# Fitting a helical minibinder to a bacterial DUF1801 protein

The target was a bacterial protein containing a DUF1801 domain. Its site spanned several strands, a histidine-rich loop and neighboring helices, mixing hydrophobic side chains with positively charged ones.

Target sequence: MTIEQFRKLALALSGAVEAAHQNHPDFRVGGRIFASLGYPDAQHGMVKLTPEWQQKFVDQWPDTFQPCRGAWGRQGCTSVRLARVPSEVMKTALESAFAHAGTSPKARNAKRRKVANSKS

The 75-residue starting binder: QRPMKPAEIEAEIKRLQKRARRLKKRLAREAKYSAEVFEAGADEDISDDAFNAAFNSFMQMMYALERIEELRAMQ

Backbone model:
């Protein structure tokens, strides 16, 4: 798929916004990055998945989805070869990344932190 | 109006190289911290904030490096 097709799919998600960095736009919901373009290079996009969802996409589409190198890959950052990804697969990956970022983990973590505050 | 003079292009390249070096050092620290808090099992919001900081620094560094290449092509 093209860079513009990826961008269109990412921005179709309600509340998604683009931070423009010329050749390295990123896409955010609630201030959290869920996707980007131009990392590791112009041939790739990136989606920030849970490690569990990362494994599912990598297992199903091993030539298209790969964990990013190093610690970012272990944290769920997943590179996508734009030339190989079908639109429906890309949409599903973007929806998974968006759902993770958009569930307001700060609100959930603040609630858990308030309950567990005596443990620090 | 006027195109950049060769000296102006070279000065801008040097400024961007200095910025890219600073961003590389910042990225190294931020990426190390991000990995440490993730491996330690820190709260999700701490790990996400650390990741965002490192990724933002990386994207800024990449933009600076690409701008340098654009300016070199103008010489």
């Amino acid at each position: 798929m093209t860079i513009e097709q990826f961008r269109k799919l990412a921005l179709a998600l309600s509340g998604a916004v683009e931070a423009a960095h010329q050749n390295h736009p990123d896409f955010r919901v609630g201030g959290r990055i869920f996707a980007s373009l131009g990392y590791p290079d112009a041939q790739h996009g990136m989606v920030k998945l849970t490690p569990e969802w990362q494994q599912k996409f990598v297992d199903q589409w091993p030539d298209t989805f790969q964990p990013c190198r190093g610690a970012w890959g272990r944290q769920g950052c997943t590179s996508v070869r734009l030339a190989r990804v079908p639109s429906e697969v890309m949409k599903t990956a973007l929806e998974s990344a968006f759902a993770h970022a958009g569930t307001s983990p700060k609100a959930r973590n603040a609630k858990r932190r308030k309950v567990a505050n005596s443990k620090s | 109006q006027r195109p950049m003079k060769p000296a102006e292009i070279e000065a801008e390249i040097k400024r961007l190289q200095k910025r890219a070096r600073r961003l590389k050092k910042r990225l190294a620290r931020e990426a190390k911290y991000s990995a440490e808090v993730f491996e330690a099992g820190a709260d999700e919001d701490i790990s996400d904030d650390a990741f965002n900081a490192a990724f933002n620094s990386f994207m800024q560094m990449m933009y600076a490096l690409e701008r340098i290449e654009e300016l070199r092509a103008m010489q």

Every structure here was computed, and every change in binding reflects a prediction model's judgment of the interface rather than a measurement.

The binder's first helix met target Arg74 and Gln75. Its second ran from target Arg32 and Lys48, across the surface around Ile33, Tyr39 and Trp72, to the loop holding His24. Each step made one or two swaps in the parent, meaning the best design up to that point.

## The flanks of the interface

When Ala35→Trp/Met62→Phe was modeled, the complex with the target was destabilized. Binder Ala35 had only grazed target Ala71 and Gln75, while binder Met62 had rested against target His24. The variant could not be placed reliably, so its contacts were unknown. Either new ring may have been too bulky, and the starting design remained the parent.

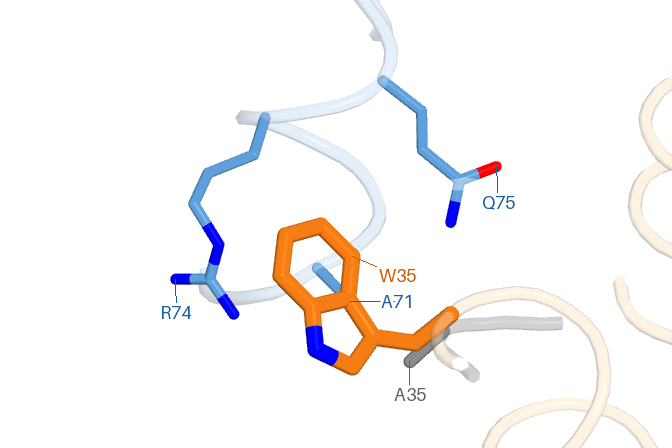
Ala35→Trp near target Ala71, Arg74 and Gln75, with the old side chain in gray, the new one in orange and target residues in blue. Dashes in these pictures mark polar contacts in a single prediction; the text goes by what most predictions agree on, which may be fewer bonds.

According to the model, Phe38→Tyr/Met62→Glu likely had no effect on binding. Binder Phe38 had leaned on target Arg74 and Gln75; tyrosine stayed against Gln75 and hydrogen-bonded to the Arg74 backbone. Glutamate at 62 kept little of methionine's contact with target His24, and binder Glu70 lost its hydrogen bond to target Gln22. Gains and losses may have canceled, and neither swap was kept.

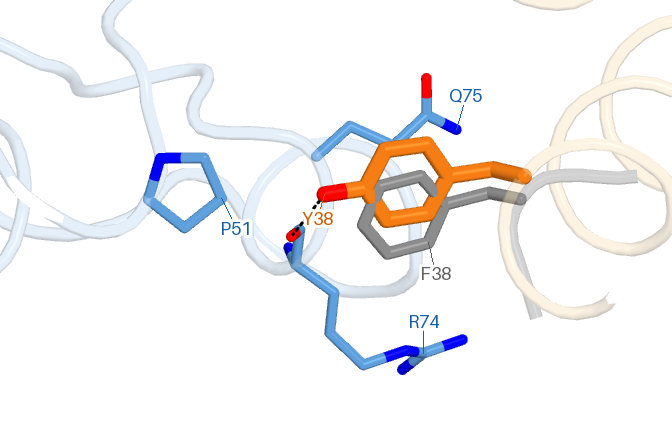
Phe38→Tyr beside target Pro51, Arg74 and Gln75.

## The strands and the surface around target Trp72

Asn56→Thr/Met59→Leu gave a predicted better binder than the parent. In the second helix, threonine preserved asparagine's hydrogen bond to target Arg28. Methionine had lain against target His24, and leucine reached His21 and Asp26 as well. Its branched, less flexible shape may have fitted the edge of the loop better, although the two swaps were not tested separately. The pair became part of the parent.

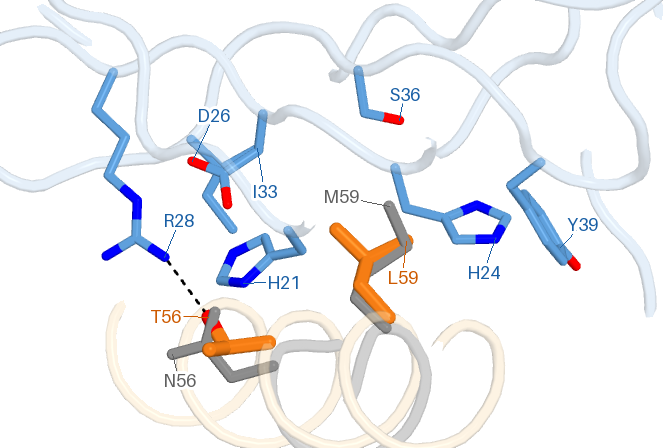
Asn56→Thr/Met59→Leu among target His21, His24, Asp26 and Arg28.

Modeling Phe51→Glu/Thr56→Tyr left the complex greatly destabilized. Binder Phe51 had nestled against target Lys48, Trp72 and Cys77, and binder Thr56 had bonded to target Arg28. No dependable arrangement emerged for the variant, which was dropped. Burying a charge where a ring had been could be costly even with a lysine nearby, and tyrosine may also have crowded position 56.

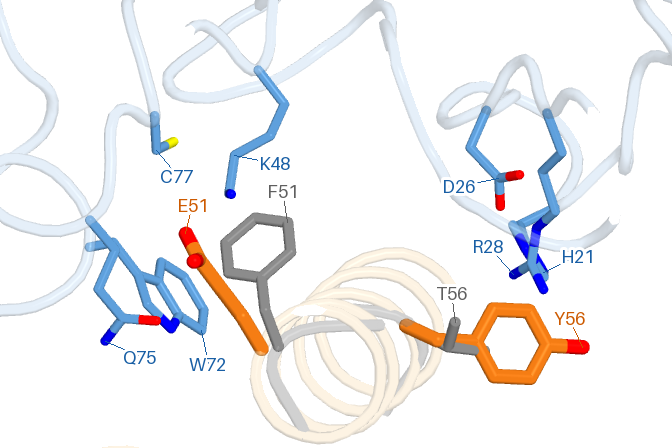
Phe51→Glu/Thr56→Tyr laid onto the parent's pose, near target Arg28, Lys48, Trp72 and Cys77.

The model indicated that Phe51→Ile/Phe55→Thr likely diminished binding by a wide margin. Binder Phe55, one helical turn from Phe51, had covered target Ile33, Ser36, Tyr39, Met46 and Trp72. With both rings gone, the model could not settle on a placement. The smaller replacements probably left this hydrophobic surface poorly filled, and neither was retained.

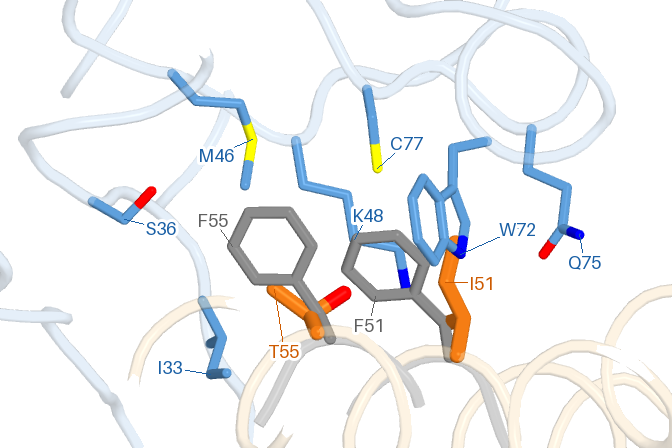
Phe51→Ile/Phe55→Thr facing target Ile33, Met46, Lys48 and Trp72.

With Ser34→Tyr, the design was predicted to be a far poorer binder than the parent. The serine, on the first helix, had hydrogen-bonded to target Gln75. Tyrosine did so too, while also pressing against target Ala71, Trp72 and Gln75. These richer contacts did not explain the loss, though the space may simply have suited a small residue. Serine stayed.

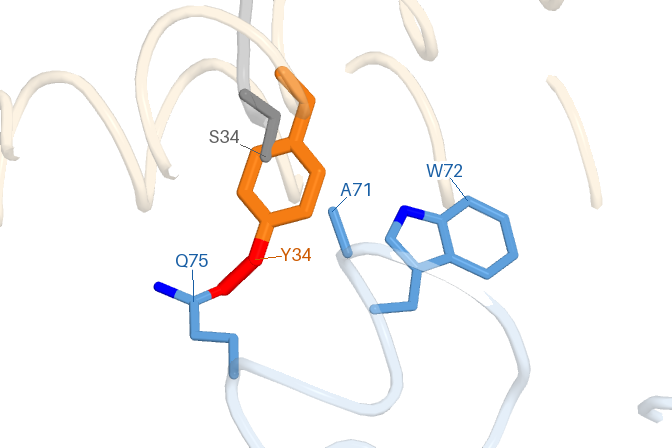
Ser34→Tyr next to target Ala71, Trp72 and Gln75.

## Target Arg32 and the histidine-rich loop

When Asn52→Asp/Tyr63→His was modeled, the complex was stabilized. Binder Asn52 had touched target Ile33 and hydrogen-bonded to the backbone of Gly31 and Ile33. Aspartate instead lay against both Ile33 and Arg32, forming a salt bridge with the arginine. At binder position 63, histidine kept tyrosine's contact with target Gln22 and added His21. Charge pairing, the smaller ring or both could have helped, and both swaps were carried forward.

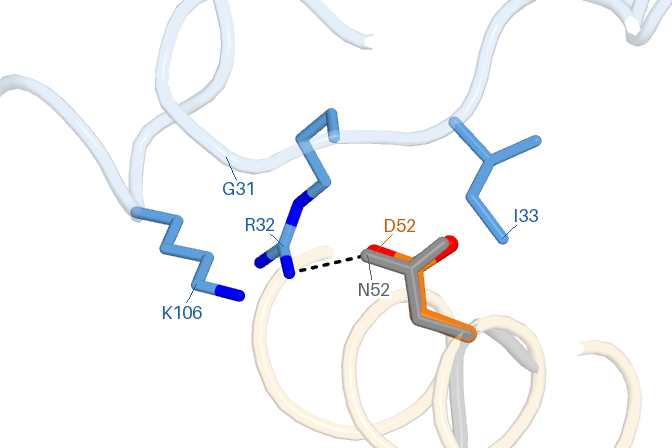
Asn52→Asp with target Gly31, Arg32, Ile33 and Lys106.

Going by the model, Glu66→Ser likely made no difference to binding. Binder Glu66 had both rested on target His24 and hydrogen-bonded to it, whereas serine kept only the hydrogen bond. The longer side chain's packing apparently mattered little, and the parent was unchanged.

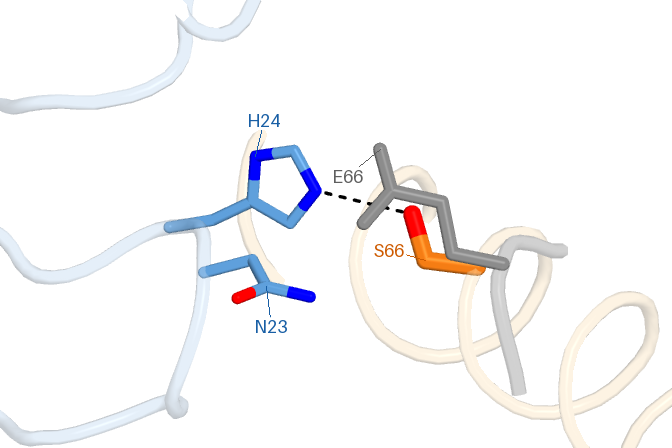
Glu66→Ser beside target Asn23 and His24.

Leu59→Tyr yielded a design expected to bind less well than the parent. Leucine had sat against target His24 and Asp26. Tyrosine kept His24 but traded Asp26 for target Ser36 and Tyr39, hydrogen-bonding to Ser36 and the backbone of Leu37. A hydroxyl must shed water to make such bonds, so they may not have repaid the loss of leucine's fit. Leucine was retained.

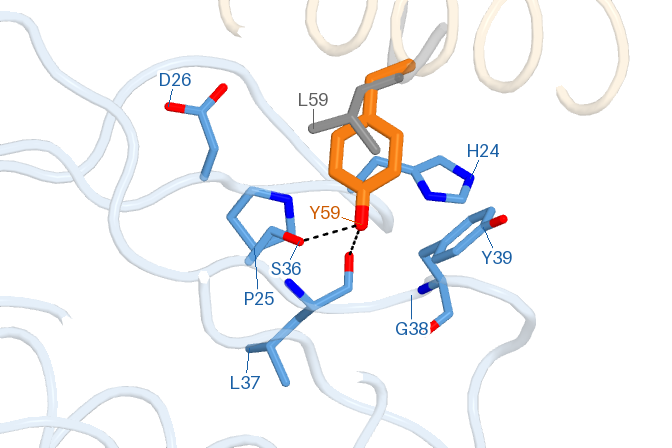
Leu59→Tyr among target His24, Asp26, Ser36, Leu37 and Tyr39.

## Around target Trp72, Arg74 and Gln75

Once Phe51→Tyr was modeled, the complex came out less stable. Both rings contacted target Lys48, Trp72 and Cys77, so the contacts alone offered no explanation. One plausible reading was that the added hydroxyl entered a snug, largely nonpolar spot without finding a partner. The parent kept phenylalanine.

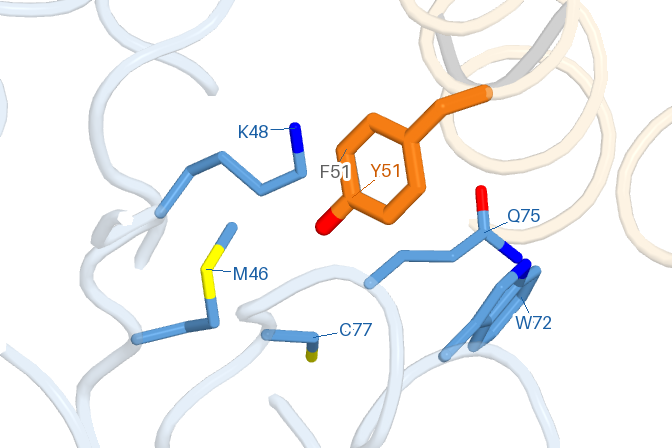
Phe51→Tyr with target Met46, Lys48, Trp72, Gln75 and Cys77.

By the model's account, Ser34→Pro/Phe55→Leu likely weakened binding severely. Proline lost serine's hydrogen bond to target Gln75 and made no lasting contact. Leucine still reached target Ile33, Tyr39 and Trp72, but no longer Ser36 or Met46.

The whole binder also shifted. Its Phe38 moved from target Arg74 and Gln75 to Trp72, its Glu39 lost the salt bridge to Arg74, and its Ile46 picked up contacts with Trp72 and Gln75. Proline's tendency to disrupt helices and leucine's smaller footprint were both plausible causes, and the pair was discarded.

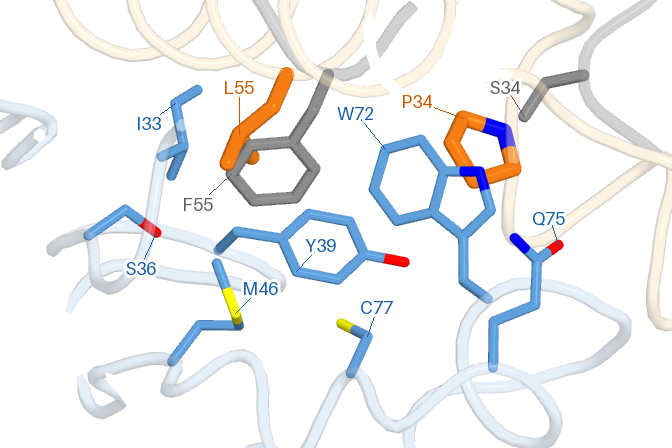
Ser34→Pro/Phe55→Leu near target Ile33, Ser36, Tyr39, Met46, Trp72 and Gln75.

Phe38→Tyr on its own left predicted binding on par with the parent. The ring stayed against target Arg74 and Gln75 and gained a hydrogen bond to the Arg74 backbone. That bond may have been worth no more than one to water, and the swap was not adopted.

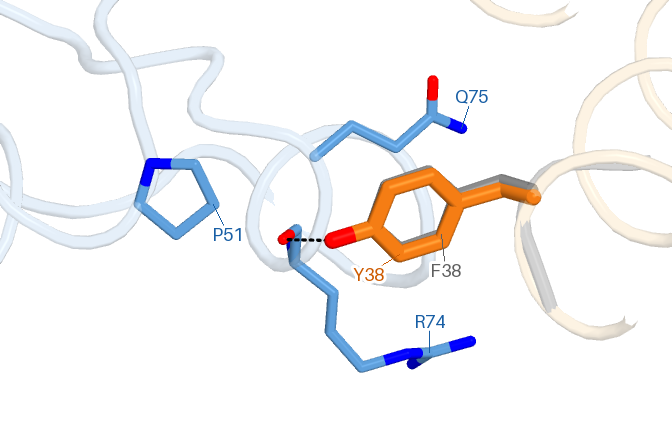
Phe38→Tyr alongside target Pro51, Arg74 and Gln75.

## Binder positions 63 and 38, on opposite flanks

When His63→Gly was modeled, the complex gained stability. Histidine had lain against target His21 and Gln22, whereas glycine only skimmed these and His24. Its neighbors engaged instead: binder Glu66 hydrogen-bonded to the backbone of target Asn23, binder Arg67 met target Gln22, and binder Glu70 regained its bond to that glutamine. Glycine usually costs a helix some stability, but here it may have let the loop approach more closely. This variant became the parent.

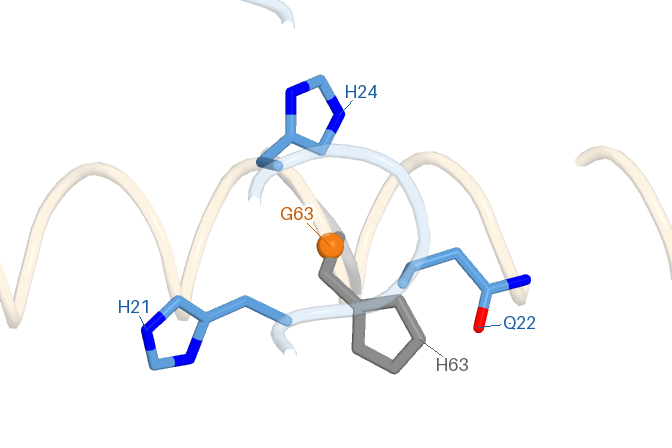
His63→Gly opposite target His21, Gln22 and His24.

In this new parent, the model suggested that Phe38→Tyr likely did not alter binding. Tyrosine again preserved the packing against target Arg74 and Gln75 and bonded to the Arg74 backbone. Elsewhere, binder Leu27 reached target Trp72, and binder Asp52 bonded to the backbone of target Ile33. The extra contacts brought no evident advantage, so phenylalanine stayed.

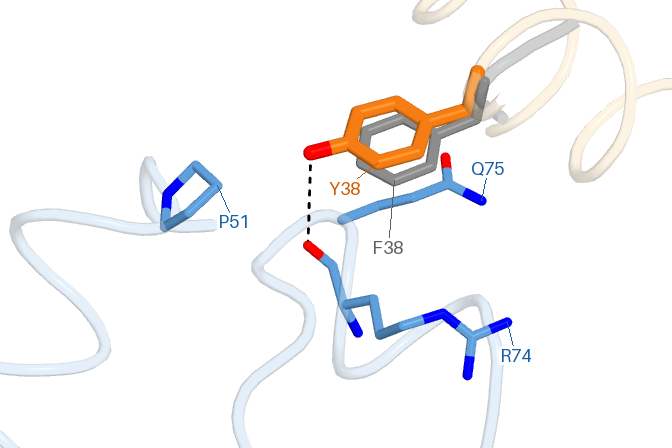
Phe38→Tyr with target Pro51, Arg74 and Gln75 around it.

Gly63→Leu made for a poorer predicted binder than the parent. Leucine settled against target His24, as did binder Glu66. However, binder Leu59 lost target His21 and Asp26, and the backbone of binder Asp48 lost a hydrogen bond to target Arg32. Bulk at 63 seemed to come at the expense of other contacts, consistent with the gain from removing histidine. Glycine was kept.

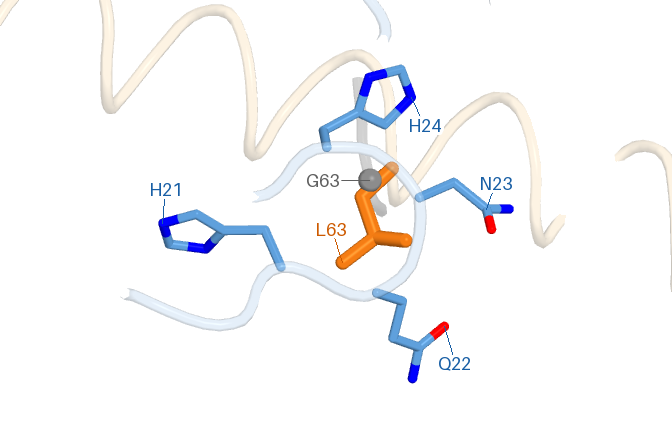
Gly63→Leu facing target His21, Gln22, Asn23 and His24.

## Along the binder's second helix

With Phe55→Tyr modeled, the stability of the complex was essentially unaffected. The ring still covered target Ile33, Ser36, Met46 and Trp72 and gained a hydrogen bond to Ser36. It lost target Tyr39, which binder Met62 picked up, and the backbone bond from binder Asp48 to target Arg32 disappeared. Unlike at position 51, the tyrosine found a polar partner, which may explain why it was tolerated. It was not carried forward.

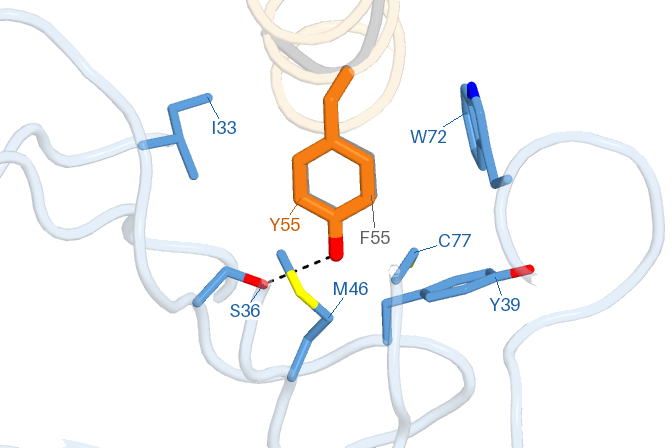
Phe55→Tyr among target Ile33, Ser36, Tyr39, Met46 and Trp72.

From what the model showed, Glu44→Gln likely left binding where it was. Binder Glu44 had hydrogen-bonded to target His100, while glutamine merely brushed His100, Thr103 and Ser104. Target Arg32 also switched its backbone partner from binder Asp48 to Asp45. The charge at this peripheral position appeared dispensable, and the parent stood.

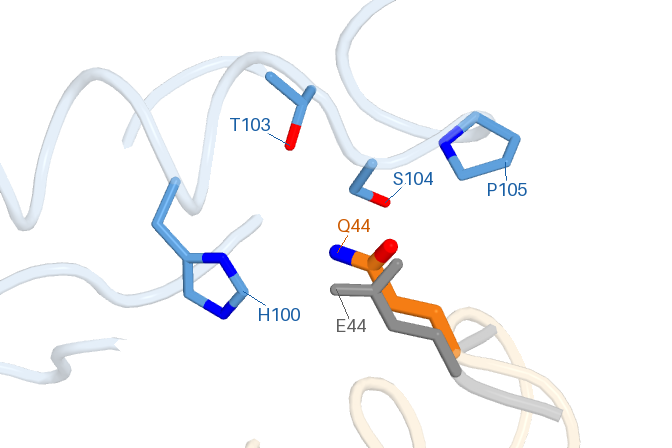
Glu44→Gln near target His100, Thr103, Ser104 and Pro105.

Phe58→Leu produced a design predicted to bind better than the parent. Leucine touched the same target residues as phenylalanine, Tyr39 and Trp72, but their surroundings changed. Binder Ser34 hydrogen-bonded to Trp72, binder Ala54 came up against that same ring, and binder Met62 reached Tyr39. A smaller hydrophobic side chain may have allowed its neighbors to close in. The swap joined the parent.

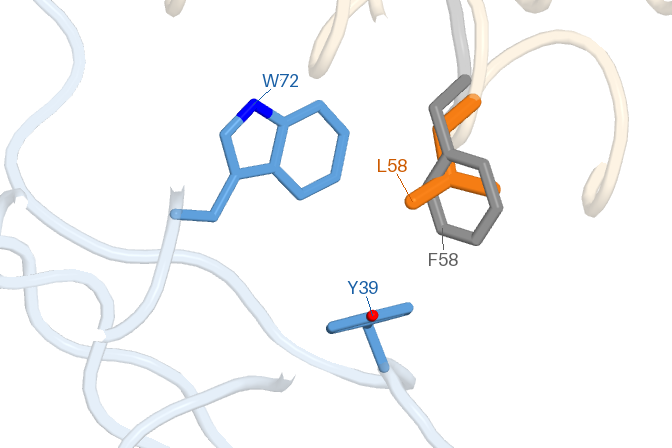
Phe58→Leu beside target Tyr39 and Trp72.

## The edges at target Gln75 and His24

When Phe38→Leu/Met62→Ser was modeled, the complex was about as stable as before. Leucine kept phenylalanine's contact with target Gln75 and exchanged Arg74 for Ala71. Serine kept methionine's contact with target His24 but lost Tyr39. Both binder positions seemed accommodating, unless opposing effects canceled, and neither swap was taken up.

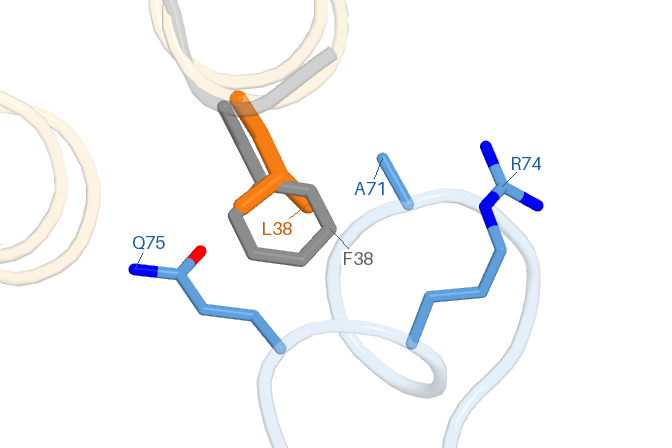
Phe38→Leu next to target Ala71, Arg74 and Gln75.

## The interface as a whole

The best design was the one made by Phe58→Leu, and it was predicted to bind far better than the start. Its net changes were Asn52→Asp/Asn56→Thr/Phe58→Leu/Met59→Leu/Tyr63→Gly, all in the second helix.

Final sequence: QRPMKPAEIEAEIKRLQKRARRLKKRLAREAKYSAEVFEAGADEDISDDAFDAAFTSLLQMMGALERIEELRAMQ

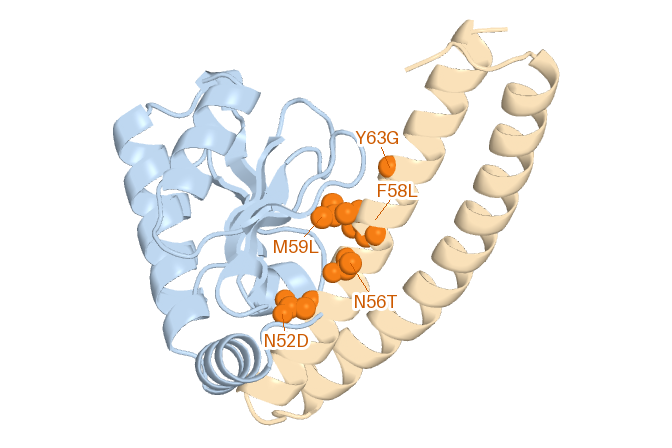
The whole final complex, with the target in pale blue, the binder in pale orange and side chains that differ from the start as orange spheres.

The predictions favored an aromatic core at binder positions 51 and 55, covering the target's strands and Trp72. Position 51 did best with phenylalanine, while 55 accepted phenylalanine or tyrosine. Beside that core they favored compact hydrophobic side chains: leucine at 58 against target Tyr39 and Trp72, and leucine at 59 against the histidine-rich loop. The latter arrived together with threonine at 56, which maintained the hydrogen bond to target Arg28.

Around the core, the preferred design set acidic binder residues 45, 49 and 52 against target Arg32, binder Asp48 against target Lys48 and binder Glu39 against target Arg74, although none of these pairings was tested alone. Small residues were favored where the binder passed close to the target, with serine at 34 and glycine at 63. Binder positions 38, 44, 62 and 66 tolerated some variation.

The predictions argued against bulk at binder positions 34 and 63, tyrosine at 51 or 59, and combinations that removed a core ring. Extra hydrogen bonds alone were no assurance of better predicted binding. What the model favored for this target was a well-filled hydrophobic center, with neighbors small enough to let the rest of the helix make contact.